Interviewer: The target is a gene transfer agent family protein from Neomegalonema: MGFDALMRPAHLEFDWGDGPHRFALPIKQLRELQERTGVGPYALYRRLLSHDWRADDLLETLRLGLIGGGAPPVEALRLVRLHVEGEALVPNVDPALRILAWALLPDPGAGDEIETDKKKPKRRRSRTSSTSEPFTETAS

The starting antibody Fv, numbered sequentially along each chain, is: VH: EVQLVESGGGLVQPGGSLRLSCAASGFTLRYSFIHWVRQAPGKGLEWVARIIDLVGETRYADSVKGRFTISADTSKNTAYLQMNSLRAEDTAVYYCSRADIGLFNALDVWGQGTLVTVSS VL: DIQMTQSPSSLSASVGDRVTITCRASQDINTPLAWYQQKPGKAPKLLIYSTSSRPSGVPSRFSGSRSGTDFTLTISSLQPEDFATYYCQQALIQSLTFGQGTKVEIK

Modelled complex:
């Protein structure tokens, strides 16, 4: 088992525009986003969150998010022209925030280990049944 | 085992103040969206406030703006709701809850709730 | 402000029935809509997120769908443990709003 406590997937998939699409902002796309919007990704996130966004903030976040999620660049451009430039802009604020937050915020479950017990080098421990499940987004 | 545990509810007079706590375990609170949601007796759910501690941003429902303050203490992995100028209509069970971006901001973890009663 | 109008406010049904509950957004919210189940004396429990996705552990008889600003929760074959109150919620990062709730009762 058990390695994977470490990472959530790099991409986020959700319905947007005409159907489900995959989004991610790997470092290459984040650098390009920074260049095109004129601010670092954290400043962009705050700008979107505080309602000070520019049209290009939405367009470029979605376009580069699609590319980072694996879409061909020509397809990403086509999609944002159709569903962002060709539509009202405000409904795209939440998708853009979501893509940026996924890229910028650490996985809450993969964060710093919370020190509650000073055990020595851990003994062997086994997780008995993993199927207890209400929610298994285990931070540990 | 991800958990949220609320505390600090009780009986308070109109115009009074109360501070609720929401202790998180099993995840790093400052990386998450933390919400307060309340439910008056026999009524539905009403969103109250949200914090994203990492970026220092808060949001409030119109019904509580200016009276309630949401905050967090990273060193205690705990969020708070400071409630001032309380009114009878603030009487409710107060839940804290976590939103997850991977679940499209849905509230996937809820505490057990703490009862606040505002009464003369 | 986005209002979520949920209907019906209550319904009676028998075990095995197909049940549908509708939630209408006052404006376009895209897809971040969630459904919750709440039993008396308990905290709500997430059933559906992002319009149609089920968290781990939620039975497949629960499904969600969307037509424009109308969102629907469907229970394909009602079970005894499904008698509860159901809430929809729009989950935009900037604001959240719940519907009024739908109580599903034994006929």
């Amino acid at each position: 088992m058990g390695f994977d406590a470490l990472m959530r997937p790099a991409h986020l998939e959700f319905d947007w525009g005409d159907g489900p699409h995959r989004f991610a902002l790997p470092i290459k796309q984040l650098r390009e986003l920074q260049e095109r919007t004129g601010v670092g990704p954290y400043a962009l996130y705050r700008r979107l969150l505080s309602h000070d966004w520019r049209a290009d903030d939405l367009l470029e976040t979605l376009r580069l998010g699609l590319i980072g999620g694996g879409a061909p660049p020509v397809e990403a451009l086509r999609l944002v022209r159709l569903h962002v430039e060709g539509e009202a802009l405000v409904p795209n604020v939440d998708p853009a925030l979501r893509i940026l937050a996924w890229a910028l915020l650490p996985d809450p479950g993969a964060g710093d280990e919370i020190e509650t017990d000073k055990k020595k080098p851990k003994r062997r421990r086994s997780r008995t049944s993993s199927t207890s499940e209400p929610f298994t987004e285990t931070a540990s | 085992e991800v958990q949220l545990v609320e505390s600090g509810g009780g009986l308070v007079q109109p115009g009074g103040s109360l501070r609720l706590s929401c202790a998180a375990s099993g995840f790093t609170l400052r990386y998450s969206f933390i919400h307060w949601v309340r439910q008056a007796p026999g009524k539905g759910l009403e969103w109250v406030a949200r914090i994203i501690d990492l970026v220092g941003e808060t949001r409030y429902a119109d019904s509580v703006k200016g009276r309630f303050t949401i905050s967090a203490d990273t060193s205690k992995n705990t969020a708070y709701l400071q409630m001032n100028s309380l009114r009878a209509e603030d009487t409710a069970v107060y839940y804290c809850s976590r939103a997850d971006i991977g679940l499209f901001n849905a509230l996937d973890v809820w505490g057990q709730g703490t009862l606040v009663t505002v009464s003369s | 402000d986005i209002q979520m109008t949920q209907s019906p406010s209550s319904l009676s049904a028998s075990v095995g029935d197909r049940v549908t509950i509708t939630c209408r957004a006052s404006q376009d919210i895209n897809t971040p809509l969630a459904w919750y189940q709440q039993k008396p004396g308990k905290a709500p429990k997430l059933l559906i997120y992002s319009t149609s996705s089920r968290p781990s552990g939620v039975p497949s008889r629960f499904s969600g769908s969307r037509s424009g600003t109308d969102f629907t929760l469907t229970i394909s074959s009602l079970q005894p443990e499904d008698f509860a109150t159901y809430y929809c919620q729009q989950a935009l990062i900037q604001s959240l709003t719940f519907g009024q709730g739908t109580k599903v009762e034994i006929k």

Designer: All structures and binding outcomes here are computed predictions, not measurements.

Interviewer: The first trial changes VH leucine 54 to phenylalanine and VH phenylalanine 104 to asparagine. Leu54, in CDR-H2, rests on target Leu105 and Pro106; Phe104, in CDR-H3, on target Leu12, Phe14 and Arg98. Does this disrupt association?

Designer: No, predicted association is promoted. The binder shifts, and Phe54 meets target Tyr42, Tyr45 and Leu105, its backbone hydrogen-bonding to Tyr42. Asn104 makes only faint contact. The ring plausibly suits those tyrosines, though neither replacement is isolated. Both carry forward.

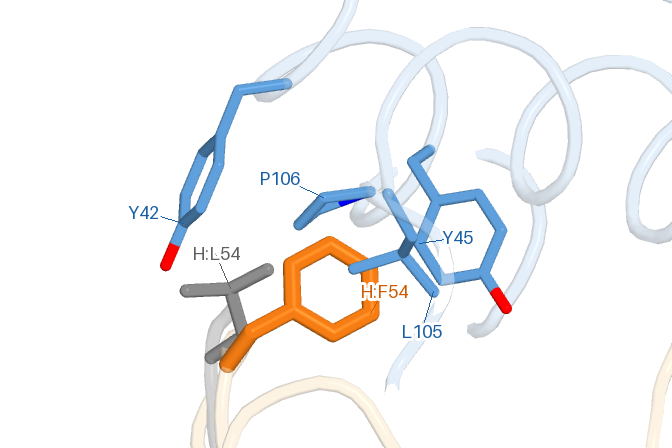
VH leucine 54 to phenylalanine beside target Tyr42, Tyr45, Leu105 and Pro106, with the old side chain gray, the new orange and the target blue. These views use one predicted model apiece and draw its polar contacts as dashes; only those that persist from model to model count as bonds in the text.

Interviewer: Next come VH threonine 28 to isoleucine and VL isoleucine 93 to lysine. Thr28 shares a backbone hydrogen bond with target Pro108. Ile93, in CDR-L3, lies against target Leu97 and Arg98, its backbone bonded to Asp94. Stronger or weaker?

Designer: Much weaker in the prediction, with no reliable placement. Lysine may fit poorly in a greasy spot beside a positive arginine.

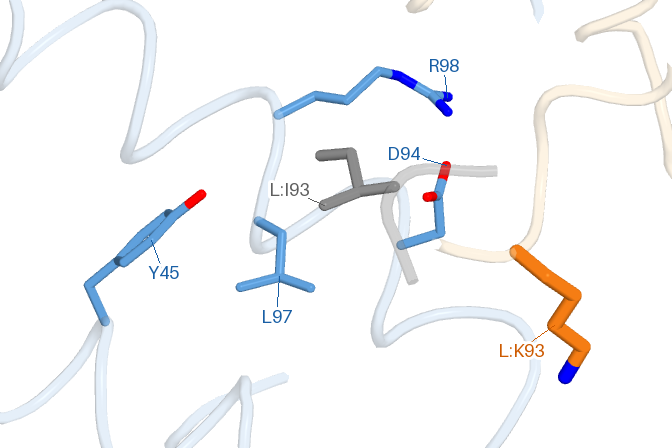
VL isoleucine 93 to lysine near target Tyr45, Asp94, Leu97 and Arg98.

Interviewer: Take VH threonine 28 to aspartate, again at the Pro108 contact, with VH glycine 56 to aspartate. Gly56 grazes target Arg46. Is association less stable?

Designer: No, it is predicted to become more stable, making this the incumbent. Asp28 loses steady contact, but the binder shifts and VH Arg98 bonds to target Pro108's backbone. Asp56 only skims Arg46, so charge attraction is a tentative explanation.

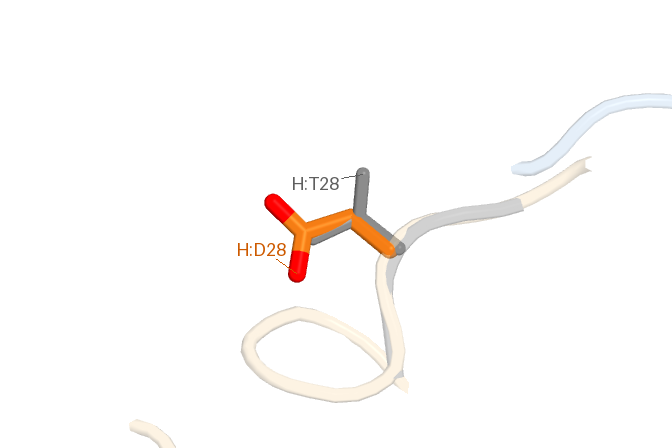
VH threonine 28 to aspartate, with no target residue close enough to draw.

Interviewer: What about VH glycine 26 to alanine and VH arginine 59 to lysine? Gly26 brushes target Pro108, and Arg59 target Leu49 and His51. Improvement or regression?

Designer: Neither; it is predicted to perform on par, and the incumbent stays. Ala26 brushes target Asp112, while Lys59 has no lasting contact. Such marginal contacts probably matter little here.

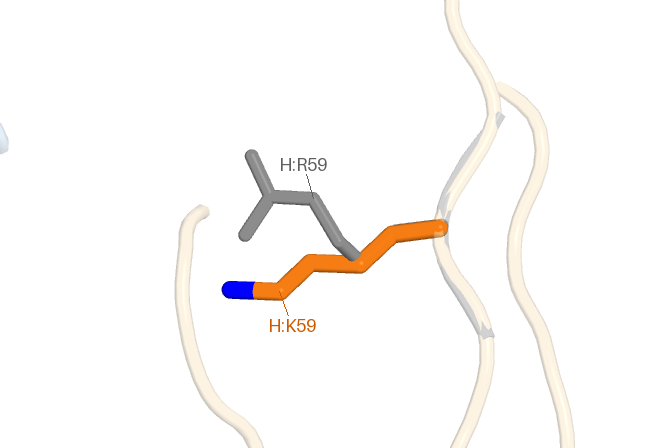
VH arginine 59 to lysine, with no target residue within drawing range.

Interviewer: Give me the expected outcome of VH threonine 58 to isoleucine with VH isoleucine 101 to tyrosine. Thr58 has no steady contact; Ile101, in CDR-H3, sits against target Ala101 and Trp102.

Designer: Likely impaired. Ile58 stays unengaged. Tyr101 keeps the old partners, reaches target Leu105 and Pro108, and hydrogen-bonds to Arg8 and the Leu105 and Pro106 backbones. However, VH Phe33 leaves target Leu105, so the larger ring may displace useful packing.

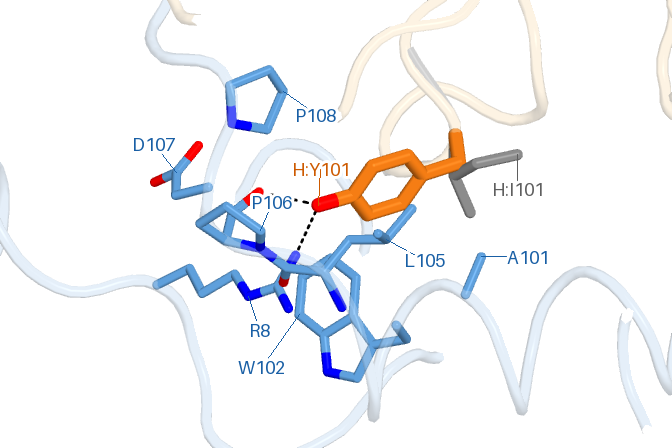
VH isoleucine 101 to tyrosine among target Arg8, Ala101, Trp102, Leu105, Pro106 and Pro108.

Interviewer: Now VH isoleucine 52 to glycine and VL tyrosine 49 to glycine. Ile52 leans on target Leu49; framework Tyr49 skims target Ile114 and Thr116. Is association disrupted?

Designer: Yes, severely, according to the prediction, which finds no convincing arrangement. Removing both side chains probably costs hydrophobic contact and support for the binding loops.

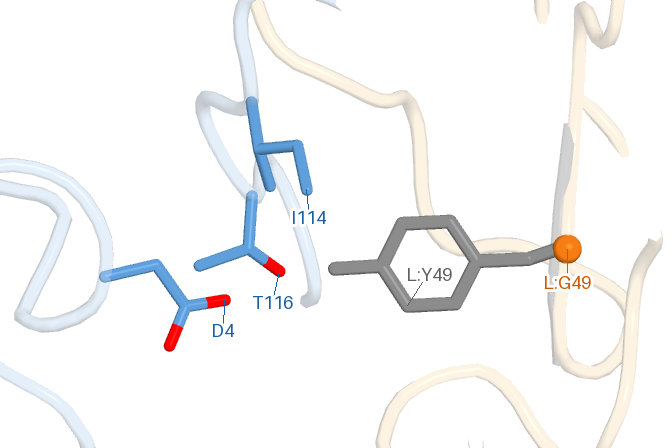
VL tyrosine 49 to glycine near target Asp4, Ile114 and Thr116.

Interviewer: Suppose we change VH glycine 102 to alanine and VH asparagine 104 to isoleucine. Gly102 lightly touches target Leu12 and Trp102; Asn104 grazes target Leu12, Glu13, Phe14 and Arg98. Stronger or weaker?

Designer: Stronger, as modelled, and both join the incumbent. Ala102 settles against Trp102, and Ile104 against Leu12, Phe14 and Arg98. VL Gln94 gains a backbone hydrogen bond to target Asp94. Modest nonpolar side chains seem to fill this hydrophobic surface, though their contributions cannot be separated.

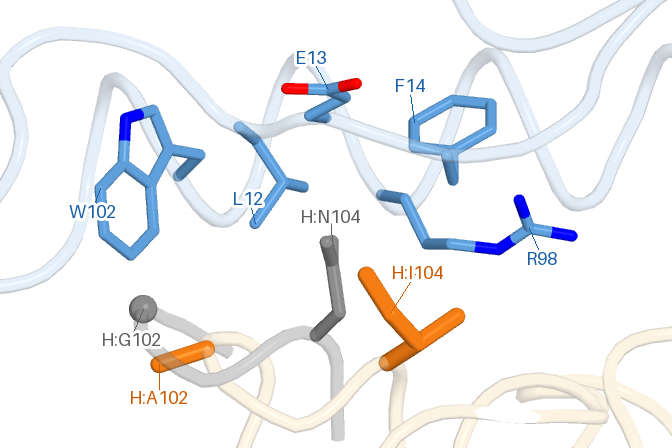
VH asparagine 104 to isoleucine and glycine 102 to alanine beside target Leu12, Phe14, Arg98 and Trp102.

Interviewer: This trial pairs VH isoleucine 52 to valine with VL isoleucine 93 to lysine. Ile52 now contacts target Tyr45 and Leu49, and Ile93 still meets target Asp94, Leu97 and Arg98. Does stability fall?

Designer: Yes, predicted stability falls sharply, leaving no trustworthy pose. Lysine's second appearance strengthens the suspicion against it, although valine may also be too short.

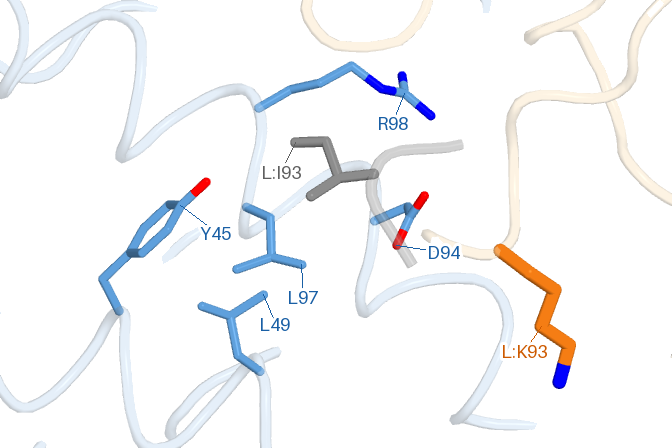
VL isoleucine 93 to lysine near target Tyr45, Leu49, Asp94, Leu97 and Arg98.

Interviewer: Consider VH isoleucine 101 to tyrosine with VL serine 53 to lysine. Ile101 still rests on target Ala101 and Trp102, while Ser53 has no steady partner. Improvement or regression?

Designer: A predicted regression, with a different pose. Tyr101 again bonds to target Arg8 and the Leu105 and Pro106 backbones, and Lys53 just reaches target Glu13. Accommodating the ring may compromise the overall fit.

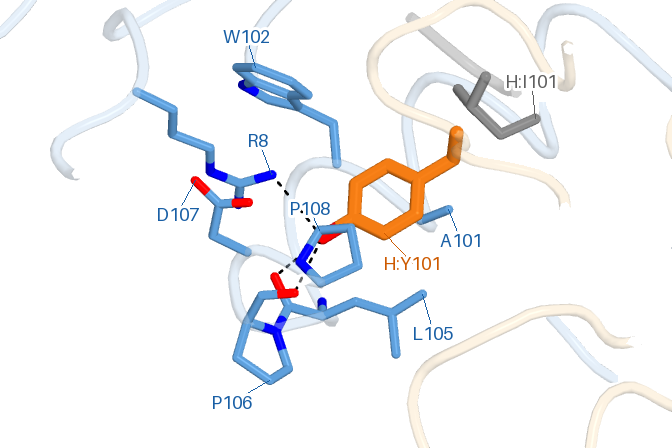
VH isoleucine 101 to tyrosine near target Arg8, Trp102, Leu105 and Pro106.

Interviewer: What do you expect from that same VH isoleucine 101 to tyrosine alongside VH valine 55 to phenylalanine? Val55 contacts target Tyr45 and Arg46, bonding to Arg46 through its backbone.

Designer: Binding is likely impaired. Phe55 spreads over target Tyr42, Tyr45, Leu104 and Leu105, and Tyr101 repeats its hydrogen bonds. But VH Phe33 loses target Leu105, VH Phe54 loses Tyr45, and VL Asn30 loses its bond to Gly17. Crowding seems plausible, and tyrosine is common to three setbacks.

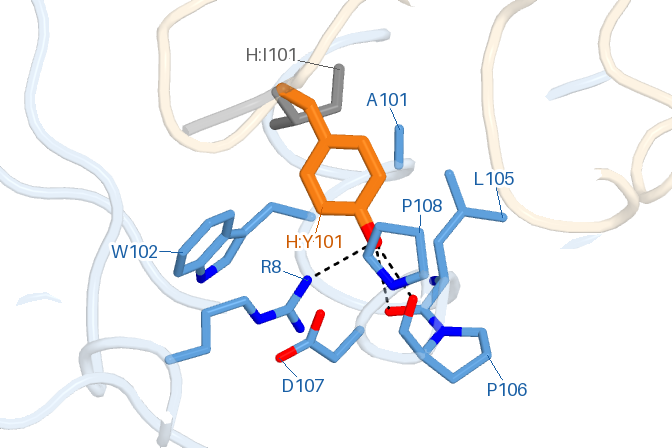
VH isoleucine 101 to tyrosine with target Arg8, Ala101, Trp102 and Leu105.

Interviewer: Then VH alanine 102 to glycine and VL isoleucine 93 to leucine. Ala102 touches target Trp102, and Ile93 target Asp94, Leu97 and Arg98. Does that disrupt association?

Designer: Yes, the predicted disruption is large, and the binder sits differently. Gly102's backbone bonds to target Arg98, while Leu93 keeps the Asp94 bond but moves to target His51, Val90 and Val93. Losing alanine's methyl or isoleucine's shape could be responsible.

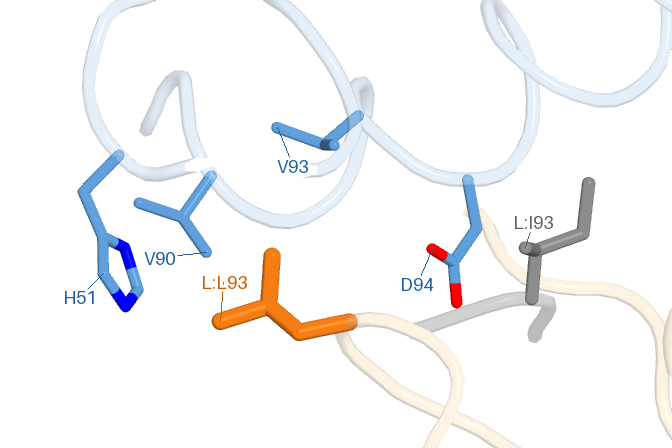
VL isoleucine 93 to leucine among target His51, Val90, Val93 and Asp94.

Interviewer: With VH aspartate 53 to proline and VH threonine 58 to isoleucine, neither original residue steadily touches the target. Stronger or weaker?

Designer: Weaker, by prediction. Neither new residue engages, although VH Ile101 gains target Leu12 as the binder shifts. Contacts don't explain this; CDR-H2's shape may suffer.

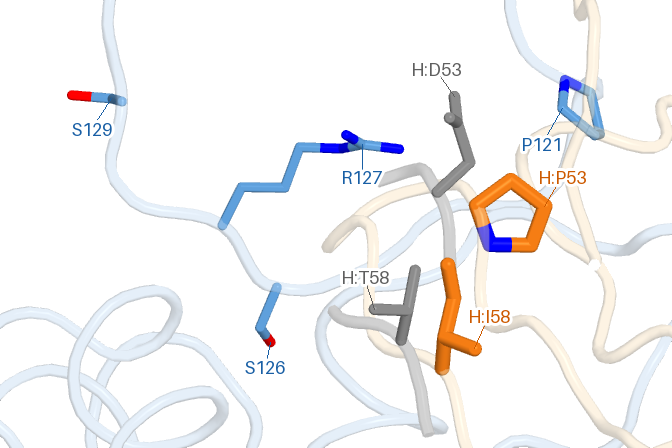
VH threonine 58 to isoleucine and aspartate 53 to proline, with target Pro121, Ser126, Arg127 and Ser129.

Interviewer: VH glycine 26 to tyrosine and VH arginine 50 to glycine also replace residues without lasting target contact. Is association less stable?

Designer: Yes, far less in the model, with no dependable pose. Lost contacts cannot account for it, so altered loop conformation or support is my guess.

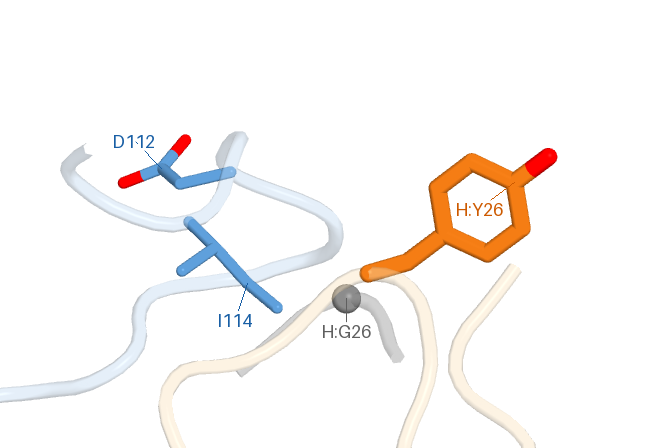
VH glycine 26 to tyrosine near target Asp112 and Ile114.

Interviewer: How about VL serine 50 to aspartate with VL leucine 92 to serine? Ser50 grazes target Phe14, and Leu92 lies against target Asp94. Improvement or regression?

Designer: A large predicted regression. Asp50 forms a salt bridge with target Arg98 and Ser92 hydrogen-bonds to Asp94, but in a different pose. These polar pairings apparently fail to make up for the earlier packing.

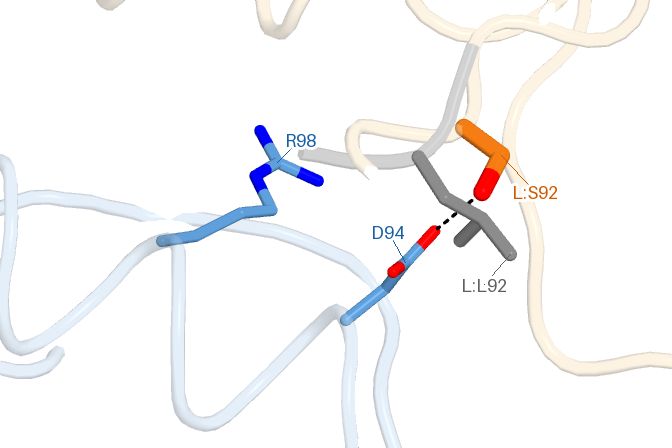
VL leucine 92 to serine beside target Asp94 and Arg98.

Interviewer: What is expected from VH arginine 59 to asparagine with VL isoleucine 93 to phenylalanine? Arg59 now bonds to target Leu49's backbone, and Ile93 retains target Asp94, Leu97 and Arg98.

Designer: Binding is likely much impaired. Asn59 loses contact. Phe93 keeps the old partners and adds target Tyr45 and Ala101, but VL Gln94 loses its bond to target Asp94. The ring may unseat CDR-L3, or the missing arginine bond may matter.

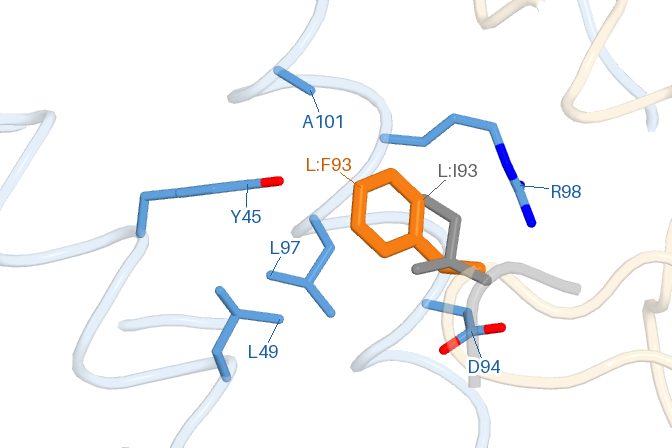
VL isoleucine 93 to phenylalanine among target Tyr45, Asp94, Leu97, Arg98 and Ala101.

Interviewer: Which design comes out best overall?

Designer: The seventh trial's, carrying VH Asp28, Phe54, Asp56, Ala102 and Ile104 with VL unchanged. Its predicted binding is far better than the start's, with moderate confidence in the interface.

Its sequence is: VH: EVQLVESGGGLVQPGGSLRLSCAASGFDLRYSFIHWVRQAPGKGLEWVARIIDFVDETRYADSVKGRFTISADTSKNTAYLQMNSLRAEDTAVYYCSRADIALINALDVWGQGTLVTVSS VL: DIQMTQSPSSLSASVGDRVTITCRASQDINTPLAWYQQKPGKAPKLLIYSTSSRPSGVPSRFSGSRSGTDFTLTISSLQPEDFATYYCQQALIQSLTFGQGTKVEIK

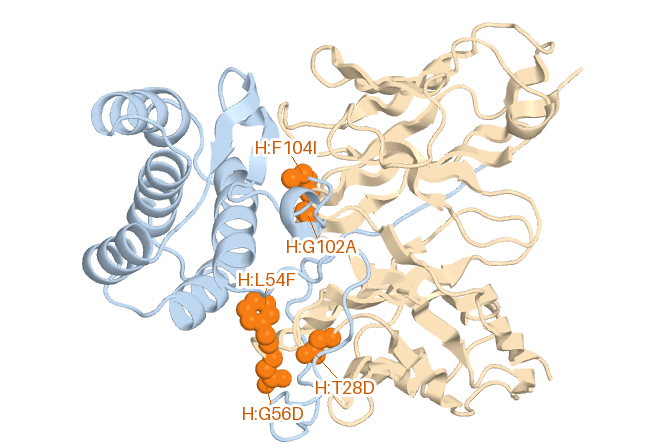
The final complex, target pale blue and binder pale orange, with side chains that differ from the start as orange spheres.

Interviewer: What does this target want from a binder?

Designer: The predictions favor closely fitted hydrophobic side chains. In CDR-H2, that means aromatic VH Phe54 against target Tyr42, Tyr45 and Leu105, with aliphatic VH Ile52 and Val55 around target Tyr45, Arg46 and Leu49. In CDR-H3, they favor VH Ile101 and small Ala102 at target Trp102, and VH Ile104 over target Leu12, Phe14 and Arg98. In CDR-L3, VL Leu92, Ile93 and Gln94 hold the target helix spanning Asp94 to Arg98, aided by backbone hydrogen bonds.

They disfavor tyrosine at VH 101, lysine, leucine or phenylalanine at VL 93, and stripping loop-supporting residues to glycine. Replacements always come in pairs, so individual blame remains an inference, but extra hydrogen bonds or salt bridges do not by themselves improve predicted binding.